A tyrosine sat in the middle of this site, offering a binder both a ring to lean on and a hydroxyl to hydrogen-bond with. It belonged to our target, a mycothiol-dependent maleylpyruvate isomerase metal-binding domain-containing protein from Chloroflexota.

The target sequence was: MAQGLDPIKIYQGAGQALVTAFGSVNAGQLTASTPCSEWNVKNLLNYNLNVQKFLHSTLIAGSVEPSSMNDVNGDLPTEGAEAALKSITDQVISAAHGMDLT

Our starting minibinder, 86 residues long, was: SEEELEKLIKIILEAAEKKKKEIEEEIKEEEDEESPEVVRKRNILRLLENWTEFLKELQKKEDDSPLHHAIKEQTLAHLIFLMFLV

Backbone model:
């Protein structure tokens, strides 16, 4: 049974694990290949940031540009991917708490 | 375990496909394509499509690196979370 599951807590736990994983990525690893045939590690990091920004915007505004999720070739955020991911994850969690989710 | 995660991924992908079809039918019943409700449903569809395709790509190789494992888990959490929204 899925009884006792809290989707916000599940999201929070998975998000914390991903932030830790982002922090383990060194600059030399950014061009490494991934299971996603068209994307290297930098692209994966950008993708995960982009989709969380899209999700956050969907939760608070309802209007976003769909192409932003796949715009993965740019530079990582200047504060670093780990810090950026933690920030957007916290924003998503905060937005979710503002919704009537039970 | 890796085997339990793989089974969960399969279950969640099937559920997401069903949810996509449900949302597509709901949108067809709306005549105002620019209403806030329709816009939100379309964005949810875009997320569902994007995340399910991404998860399928991650599974093409048996790569158990900590980064890829964490990404698989978060993507599953996103799908579960999104399906509760609708």
């Amino acid at each position: 049974m899925a009884q006792g599951l809290d989707p916000i807590k599940i999201y929070q736990g998975a998000g914390q694990a991903l932030v830790t994983a982002f922090g383990s990525v060194n600059a030399g690893q950014l061009t490494a290949s991934t299971p996603c045939s068209e994307w290297n590690v930098k692209n994966l990091l950008n993708y995960n940031l982009n989709v969380q920004k899209f999700l956050h915007s969907t939760l608070i505004a309802g209007s976003v540009e769909p192409s932003s999720m796949n715009d993965v070739n740019g530079d990582l955020p200047t504060e670093g991917a780990e810090a950026a991911l933690k920030s957007i994850t916290d924003q998503v969690i905060s937005a979710a708490h503002g919704m009537d989710l039970t | 375990s890796e085997e339990e995660l793989e089974k969960l991924i399969k279950i969640i992908l099937e559920a997401a496909e069903k949810k996509k079809k449900e949302i597509e039918e709901e949108i067809k019943e709306e005549e105002d394509e620019e209403s806030p409700e329709v816009v939100r449903k379309r964005n949810i569809l875009r997320l569902l499509e994007n995340w399910t395709e991404f998860l399928k790509e991650l599974q093409k190789k048996e790569d158990d690196s900590p980064l890829h494992h964490a990404i698989k888990e978060q993507t599953l959490a996103h799908l579960i979370f999104l399906m509760f929204l609708v």

All structures and binding effects here were model predictions, and experiments might show something different.

That tyrosine, the target's Tyr47, met Asn50 and Phe54 on the binder's second helix. The binder's third helix lay along a largely nonpolar surface that included the target's Pro7, Tyr11 and Leu18. Each variant was made from, and compared with, the best design up to that point, which I'll call the working design.

We began with R40A and N43M, both in the second helix. Arg40 had grazed the target's Thr58, Leu59 and Met99, while Asn43 rested on the target's own Phe54. Grafting these swaps onto the starting design greatly loosened its predicted grip. No reliable bound arrangement emerged, so contacts could not explain the loss or assign it to either swap.

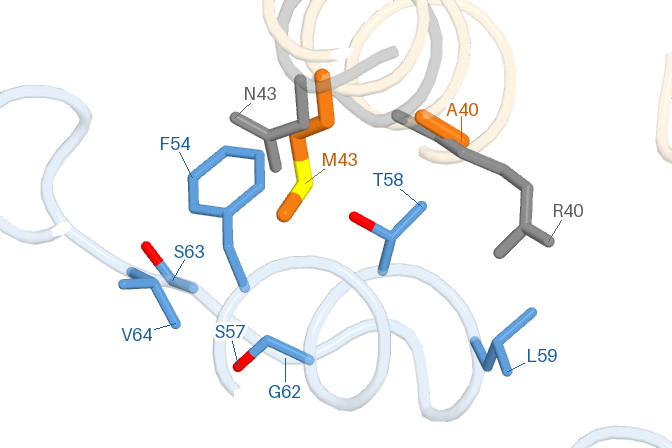
N43M and R40A are shown near target Phe54, Thr58 and Leu59, with old side chains gray, new ones orange and target residues blue. Throughout, dashed lines are the polar contacts of just the one model drawn; the text goes by what most predictions agree on, which may be fewer bonds.

Next came E57I, at a glutamate that skimmed the target's Pro35, Cys36 and Ser37. Our model estimated that the swap diminished binding. The isoleucine settled against Cys36, but the binder's Asn50 lost its backbone hydrogen bond to target Tyr47 and its bond to Asn70. A local gain may have nudged the helix out of position.

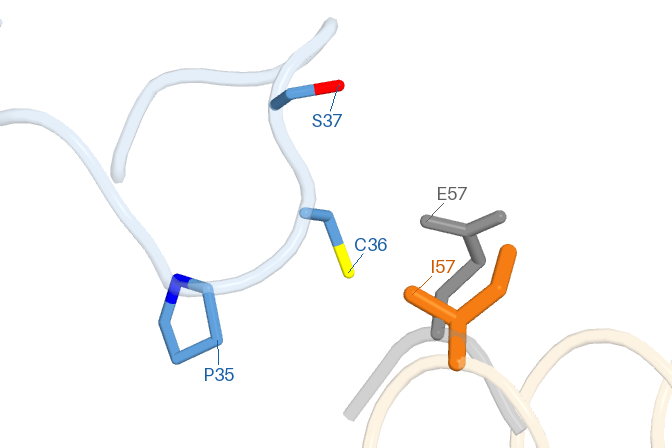
E57I is shown beside target Pro35, Cys36 and Ser37.

Consider N50L, which replaced the asparagine that hydrogen-bonded to the target's Tyr47 and Asn70 and touched Met69. Predicted affinity fell sharply, and the binder could no longer be placed with confidence. Leucine is about the size of asparagine, but its side chain cannot form hydrogen bonds, so the amide probably mattered.

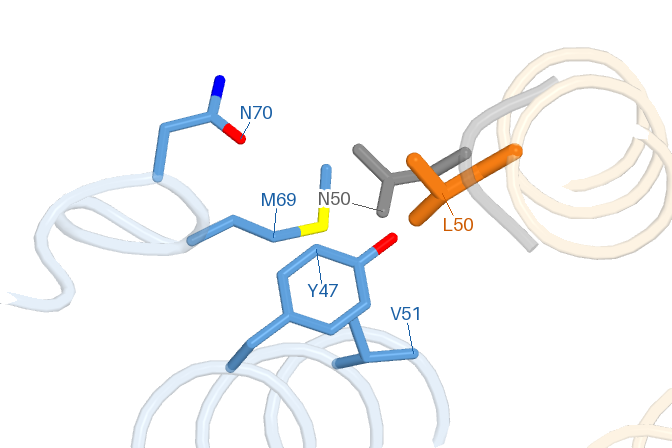
N50L appears with target Tyr47, Met69 and Asn70.

I9G changed a first-helix isoleucine that had no lasting contact with the target. Grafting it on left the modelled grip about the same. The glycine made no lasting contact either, which probably explained the indifference, and we kept the starting design.

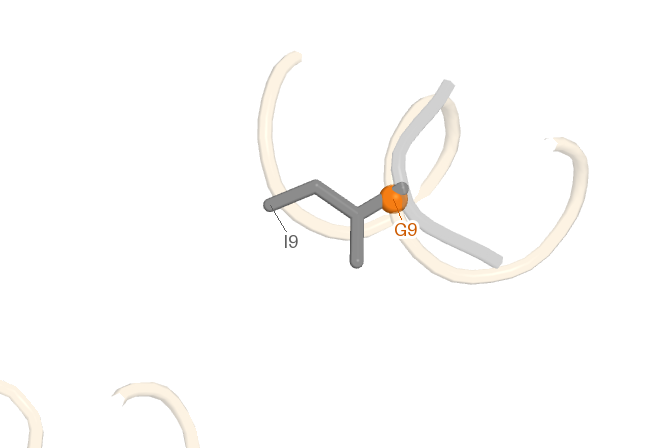
I9G is shown with no target residue near enough to draw.

The next variant paired W51Q with H68T. Trp51 had lain against the target's Val51 and Leu55, and His68 against its Thr34 and Pro35. Our model estimated that the pair boosted binding greatly, and this became the working design. Gln51 kept the Val51 contact and added a hydrogen bond to target Tyr47, while Thr68 only brushed Pro35. A new polar partner for the tyrosine may have outweighed the hydrogen bonds lost elsewhere, though neither swap was tested alone.

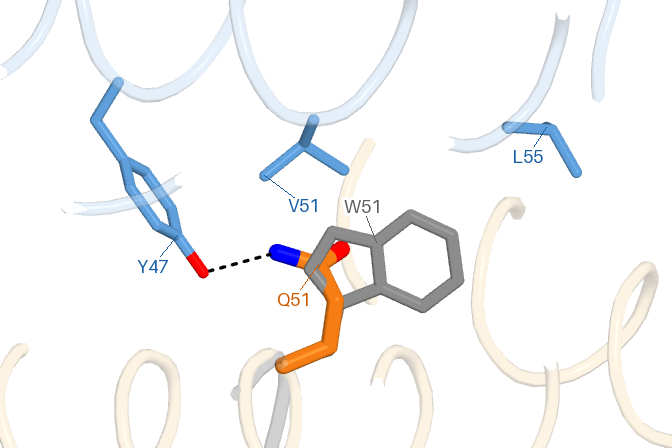
W51Q is shown among target Tyr47, Val51 and Leu55.

Now take F54A with P66A. The binder's Phe54 had nestled among the target's Cys36, Trp39, Leu44 and Tyr47, whereas its Pro66 hardly reached target Ala21. Relative to the working design, predicted affinity was lowered. Ala54 retained only Tyr47, and Ala66 stayed as marginal as the proline. The emptied pocket seemed the likelier cause, although the swaps were not separated.

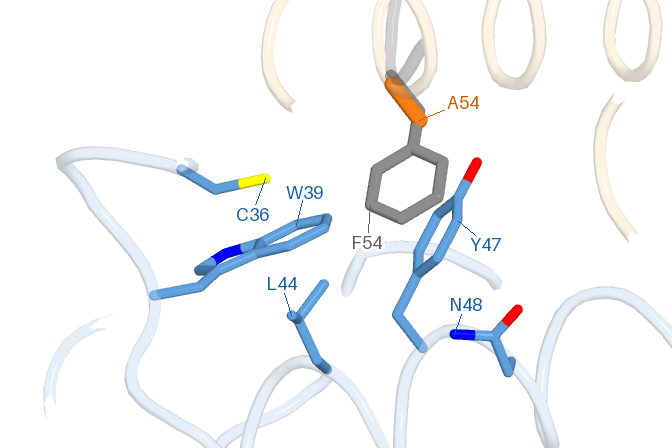
F54A appears with target Cys36, Trp39, Leu44 and Tyr47.

F54Y changed that same pocket residue, this time alongside Q74Y, at a third-helix glutamine lying on the target's Ala14 and Leu18. Adding both loosened the computed grip. Yet Tyr54 kept its neighbours and hydrogen-bonded to target Asn48, while Tyr74 bonded to target Tyr11 and Gln52. Meanwhile the binder's Asn50 lost its hold on Tyr47, so the new bonds perhaps came at the cost of a more useful one.

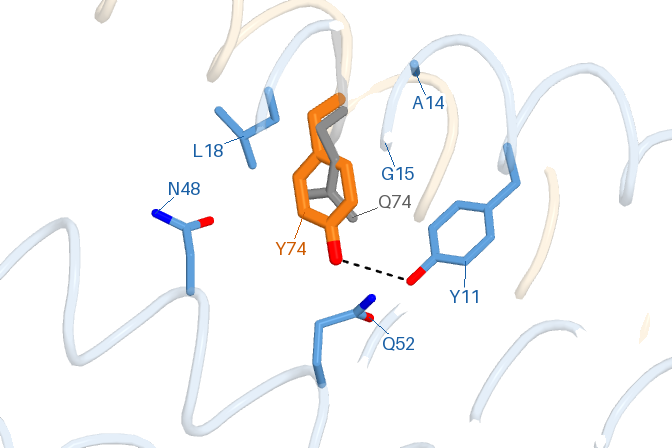
Q74Y is shown with target Tyr11, Ala14, Leu18 and Gln52.

Near the binder's C-terminus, L85F replaced a leucine that touched the target's Leu59. Our model estimated that binding hardly changed. The phenylalanine reached target Pro7, Ile8, Ala96 and Met99 instead, while the binder's Phe81 picked up Leu59. It looked like an even trade of nonpolar contacts, and the leucine stayed.

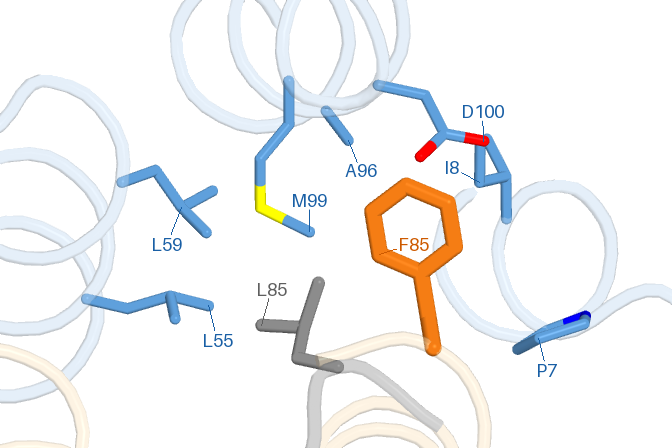
L85F appears among target Pro7, Ile8, Leu59, Ala96 and Met99.

Consider I44F together with F54S. Ile44 had only grazed the target's Thr58, while the binder's Phe54 filled the pocket beside target Trp39. Predicted affinity dropped a long way. Phe44 made fuller contact with Thr58, but Ser54 held only Tyr47. As with alanine, a small side chain probably left the pocket unfilled, though the added bulk at position 44 may also have hurt.

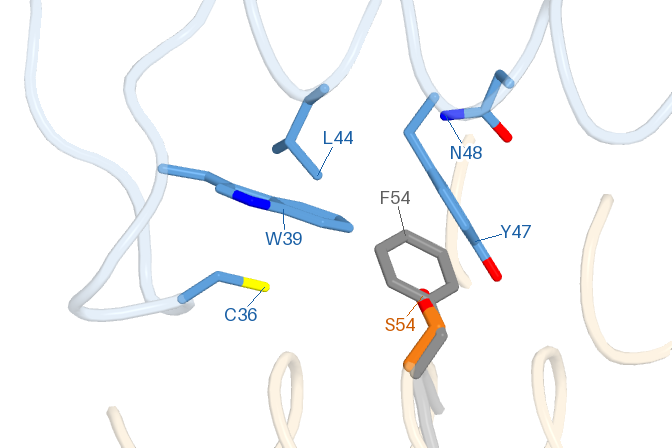
F54S is shown with target Cys36, Trp39, Leu44 and Tyr47.

Q74L altered just the glutamine over the target's Ala14 and Leu18. Grafting it onto the working design weakened the predicted grip. Leucine kept both contacts and added target Tyr11, but the binder's Ile71 came off Leu18 and its Leu67 came off Val25. The branched side chain may have fitted awkwardly and displaced its neighbours along the helix.

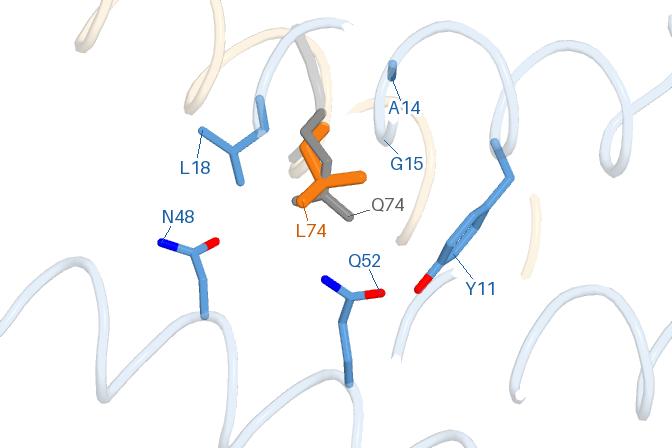
Q74L appears beside target Tyr11, Ala14 and Leu18.

Then came L47W with N50Q. Leu47 had rested on the target's Phe54 and Leu55, and Asn50 had bonded to its Tyr47 and Asn70. Our model estimated that these swaps reduced binding. Trp47 added target Pro66 and a hydrogen bond to the Val64 backbone, but Gln50 kept only Met69, and the binder's Asn43 and Arg46 left target Phe54. Either the longer amide missed its partners, or the large ring shifted the helix, or perhaps both.

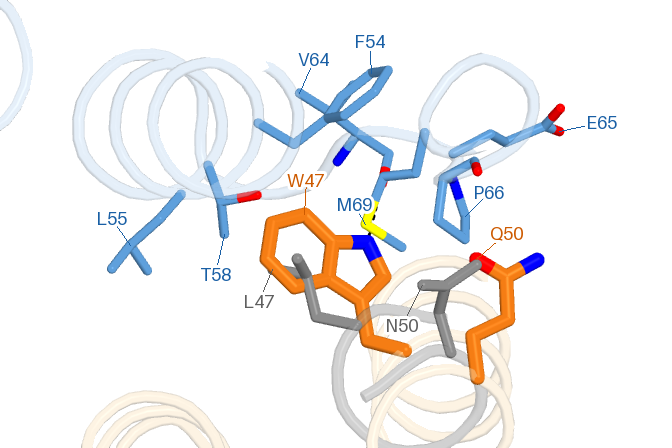
L47W and N50Q are shown with target Phe54, Leu55, Val64, Pro66 and Met69.

Take L47R and N50A, which replaced the same leucine on target Phe54 and Leu55 and the same asparagine bridging Tyr47 and Asn70. Expected affinity was lower than for the working design. Arg47 formed a salt bridge with target Glu65, while Ala50 scarcely reached Tyr47 and Met69. The charge pair apparently could not make up for what was lost, consistent with the earlier hints that Asn50 mattered.

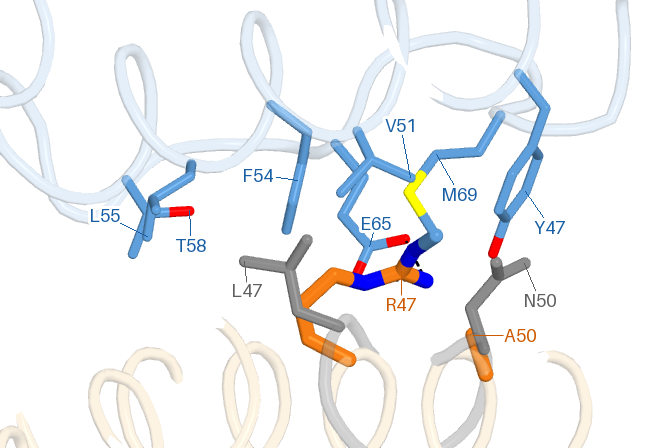
L47R and N50A appear with target Tyr47, Phe54, Glu65 and Met69.

V86N changed the binder's terminal valine, which had no persistent partner on the target. Grafting it on tightened the predicted grip, and the swap joined the working design. Asn86 hydrogen-bonded to the target's Asp100, including its backbone, and to Thr102, and new contacts appeared along the third helix. An amide can both donate and accept hydrogen bonds, which plausibly let it fasten a loose end to this polar loop.

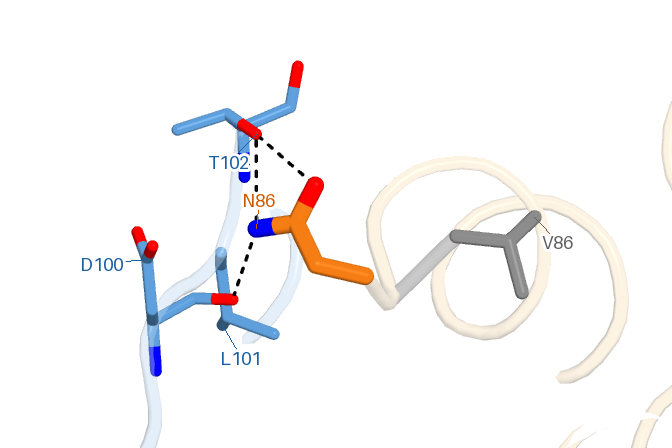
V86N is shown beside target Asp100, Leu101 and Thr102.

Another variant combined L58W and F81V. Leu58 had touched the target's Cys36, and Phe81 had spanned its Pro7, Leu55, Leu59, Ala96 and Leu101. Our model estimated that the combination diminished binding. Trp58 covered target Pro35, Cys36 and Leu44, but the binder's Phe54 and Glu57 lost Cys36, and Val81 reached only Pro7 and Tyr11. Crowding at one position or too short a side chain at the other could have been responsible.

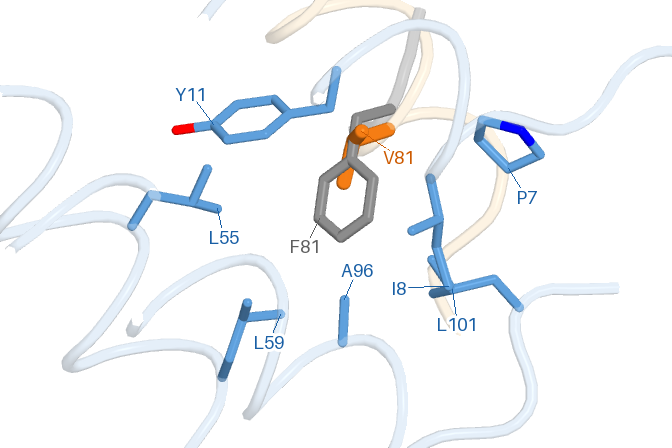
F81V appears among target Pro7, Tyr11, Leu55, Leu59, Ala96 and Leu101.

Consider E24K with F81L. Glu24 sat in the first helix, clear of the target, and Phe81 occupied that broad nonpolar patch. Predicted affinity was essentially neither raised nor lowered, and neither swap was kept. Lys24 found no partner, while Leu81 touched target Pro7, Tyr11 and Leu101, and the binder's Ile80 gained Pro7. This suggested that position 81 could manage without an aromatic ring.

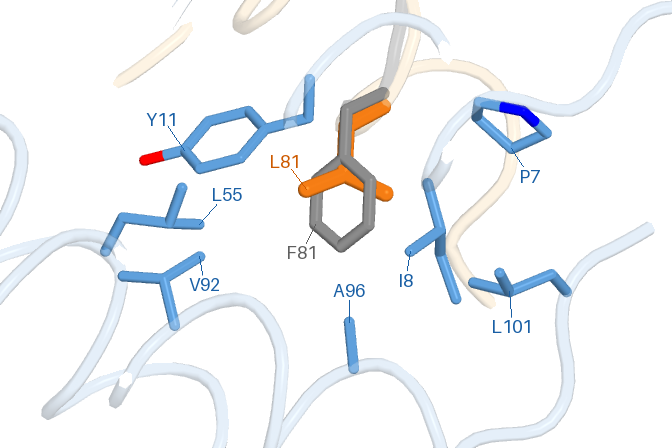
F81L is shown with target Pro7, Tyr11 and Leu101.

L67Y and F81M changed opposite ends of the third helix. Leu67 had sat among the target's Ala21, Phe22, Val25 and Leu45, with Phe81 again in its patch. Together they loosened the modelled grip. Tyr67 touched only target Phe22 and Leu44, and Met81 shifted toward Ile8, Tyr11 and Val92. The larger, more polar tyrosine may have suited its hollow poorly, but the methionine could have shared the blame.

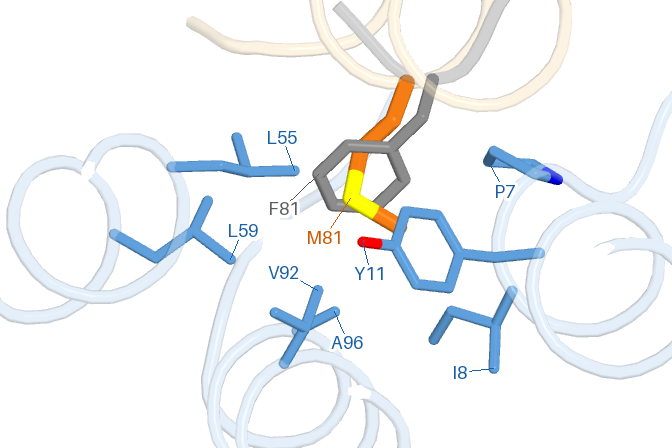
F81M appears with target Pro7, Ile8, Tyr11, Val92 and Ala96.

Q74M arrived with H78N. Gln74 had touched the target's Ala14 and Leu18 and bonded to its Gly15 backbone, while His78 leaned on its Tyr11. Our model estimated that the pair boosted binding, and both were carried forward. Met74 stretched across target Tyr11, Ala14, Gly15 and Leu18, and Asn78 made only glancing contacts. Unbranched, flexible methionine may have followed this surface better than leucine had, or the smaller residue at 78 may have made room.

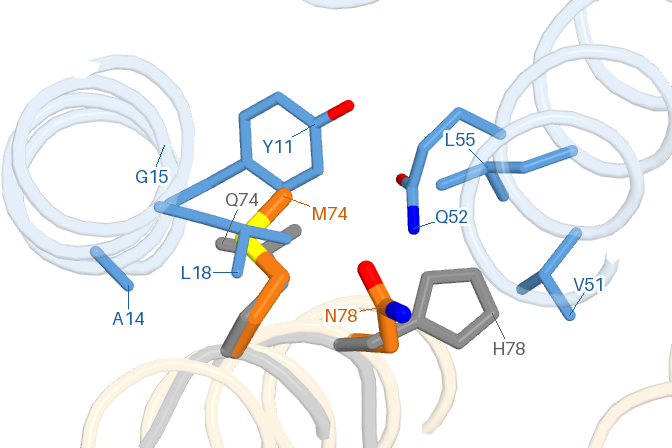
Q74M and H78N are shown with target Tyr11, Ala14, Gly15, Leu18 and Gln52.

Now take F81L with F84S. Phe81 still lay in its nonpolar patch, and Phe84 covered the target's Ala2, Leu5, Pro7 and Thr102. Computed affinity stayed about level, so the working design stood. Leu81 touched target Tyr11, and Ser84 kept Pro7 and an existing backbone-to-backbone hydrogen bond with Thr102. A new bond from the binder's Asn78 to target Gln52 may have compensated, but the contacts did not really explain why losing both rings cost so little.

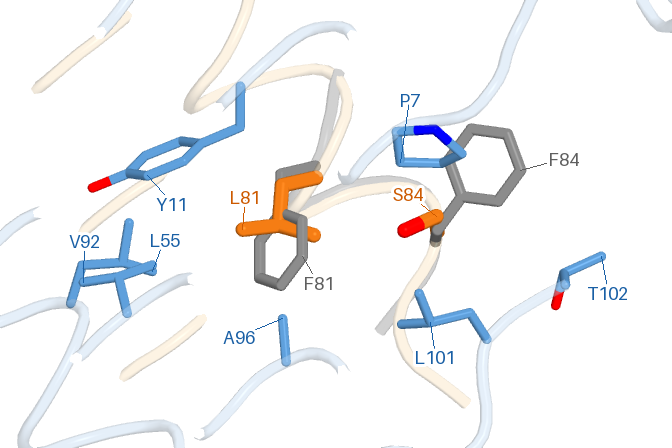
F81L and F84S appear with target Pro7, Tyr11, Leu101 and Thr102.

F54Y was then paired with L85E. The binder's Phe54 had occupied the pocket by target Trp39, and Leu85 had rested on target Leu59 and Met99. Grafting these onto the working design weakened its predicted grip. Tyr54 again bonded to target Asn48, and the binder's Asn50 again lost a hydrogen bond, this time to Asn70. Glu85 merely skimmed Pro7 and Ile8. The added hydroxyl, a charge facing nonpolar surface, or both could have accounted for the decline.

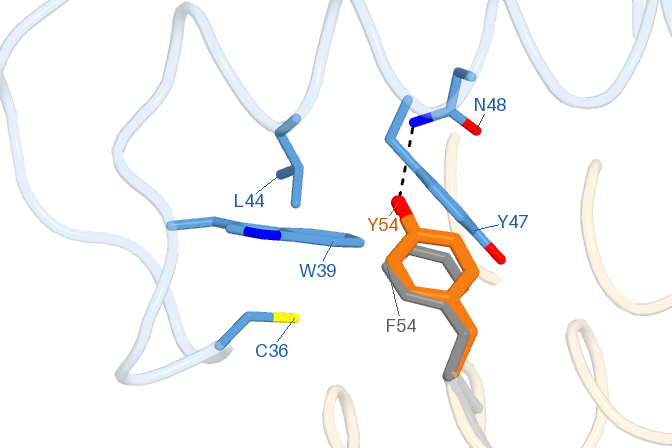
F54Y is shown among target Cys36, Trp39, Leu44, Tyr47 and Asn48.

The best design overall therefore carried W51Q, H68T, Q74M, H78N and V86N, and was predicted to bind far better than the start, with a confidently modelled interface.

Its sequence was: SEEELEKLIKIILEAAEKKKKEIEEEIKEEEDEESPEVVRKRNILRLLENQTEFLKELQKKEDDSPLTHAIKEMTLANLIFLMFLN

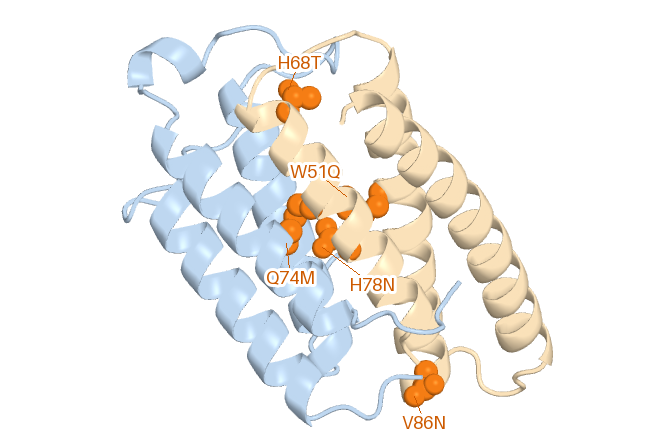
The whole final complex is shown with the target pale blue, the binder pale orange and the side chains that differ from the start as orange spheres.

So what did this target want from a binder? Around its Tyr47, the predictions favored amides, with asparagine at binder position 50 and glutamine at 51, the latter tested only alongside Thr68. Next to them they favored phenylalanine at binder position 54, filling the pocket by target Trp39. Along the third helix they favored nonpolar side chains of suitable shape: Leu67, Ile71, Met74 paired with Asn78, and phenylalanine or leucine at 81. At the binder's tail, they favored a nonpolar residue at 85 and a hydrogen-bonding asparagine at 86.

The predictions went against replacing the binder's Asn50, and against isoleucine at 57 or leucine at 74. On the less certain evidence of paired swaps, they also went against changing 40 and 43 together, shrinking or hydroxylating 54, enlarging 47, 58 or 67, and putting a charge at 85. Above all, they seldom favored a new contact that came with a weaker hold on the target's Tyr47 and Asn70.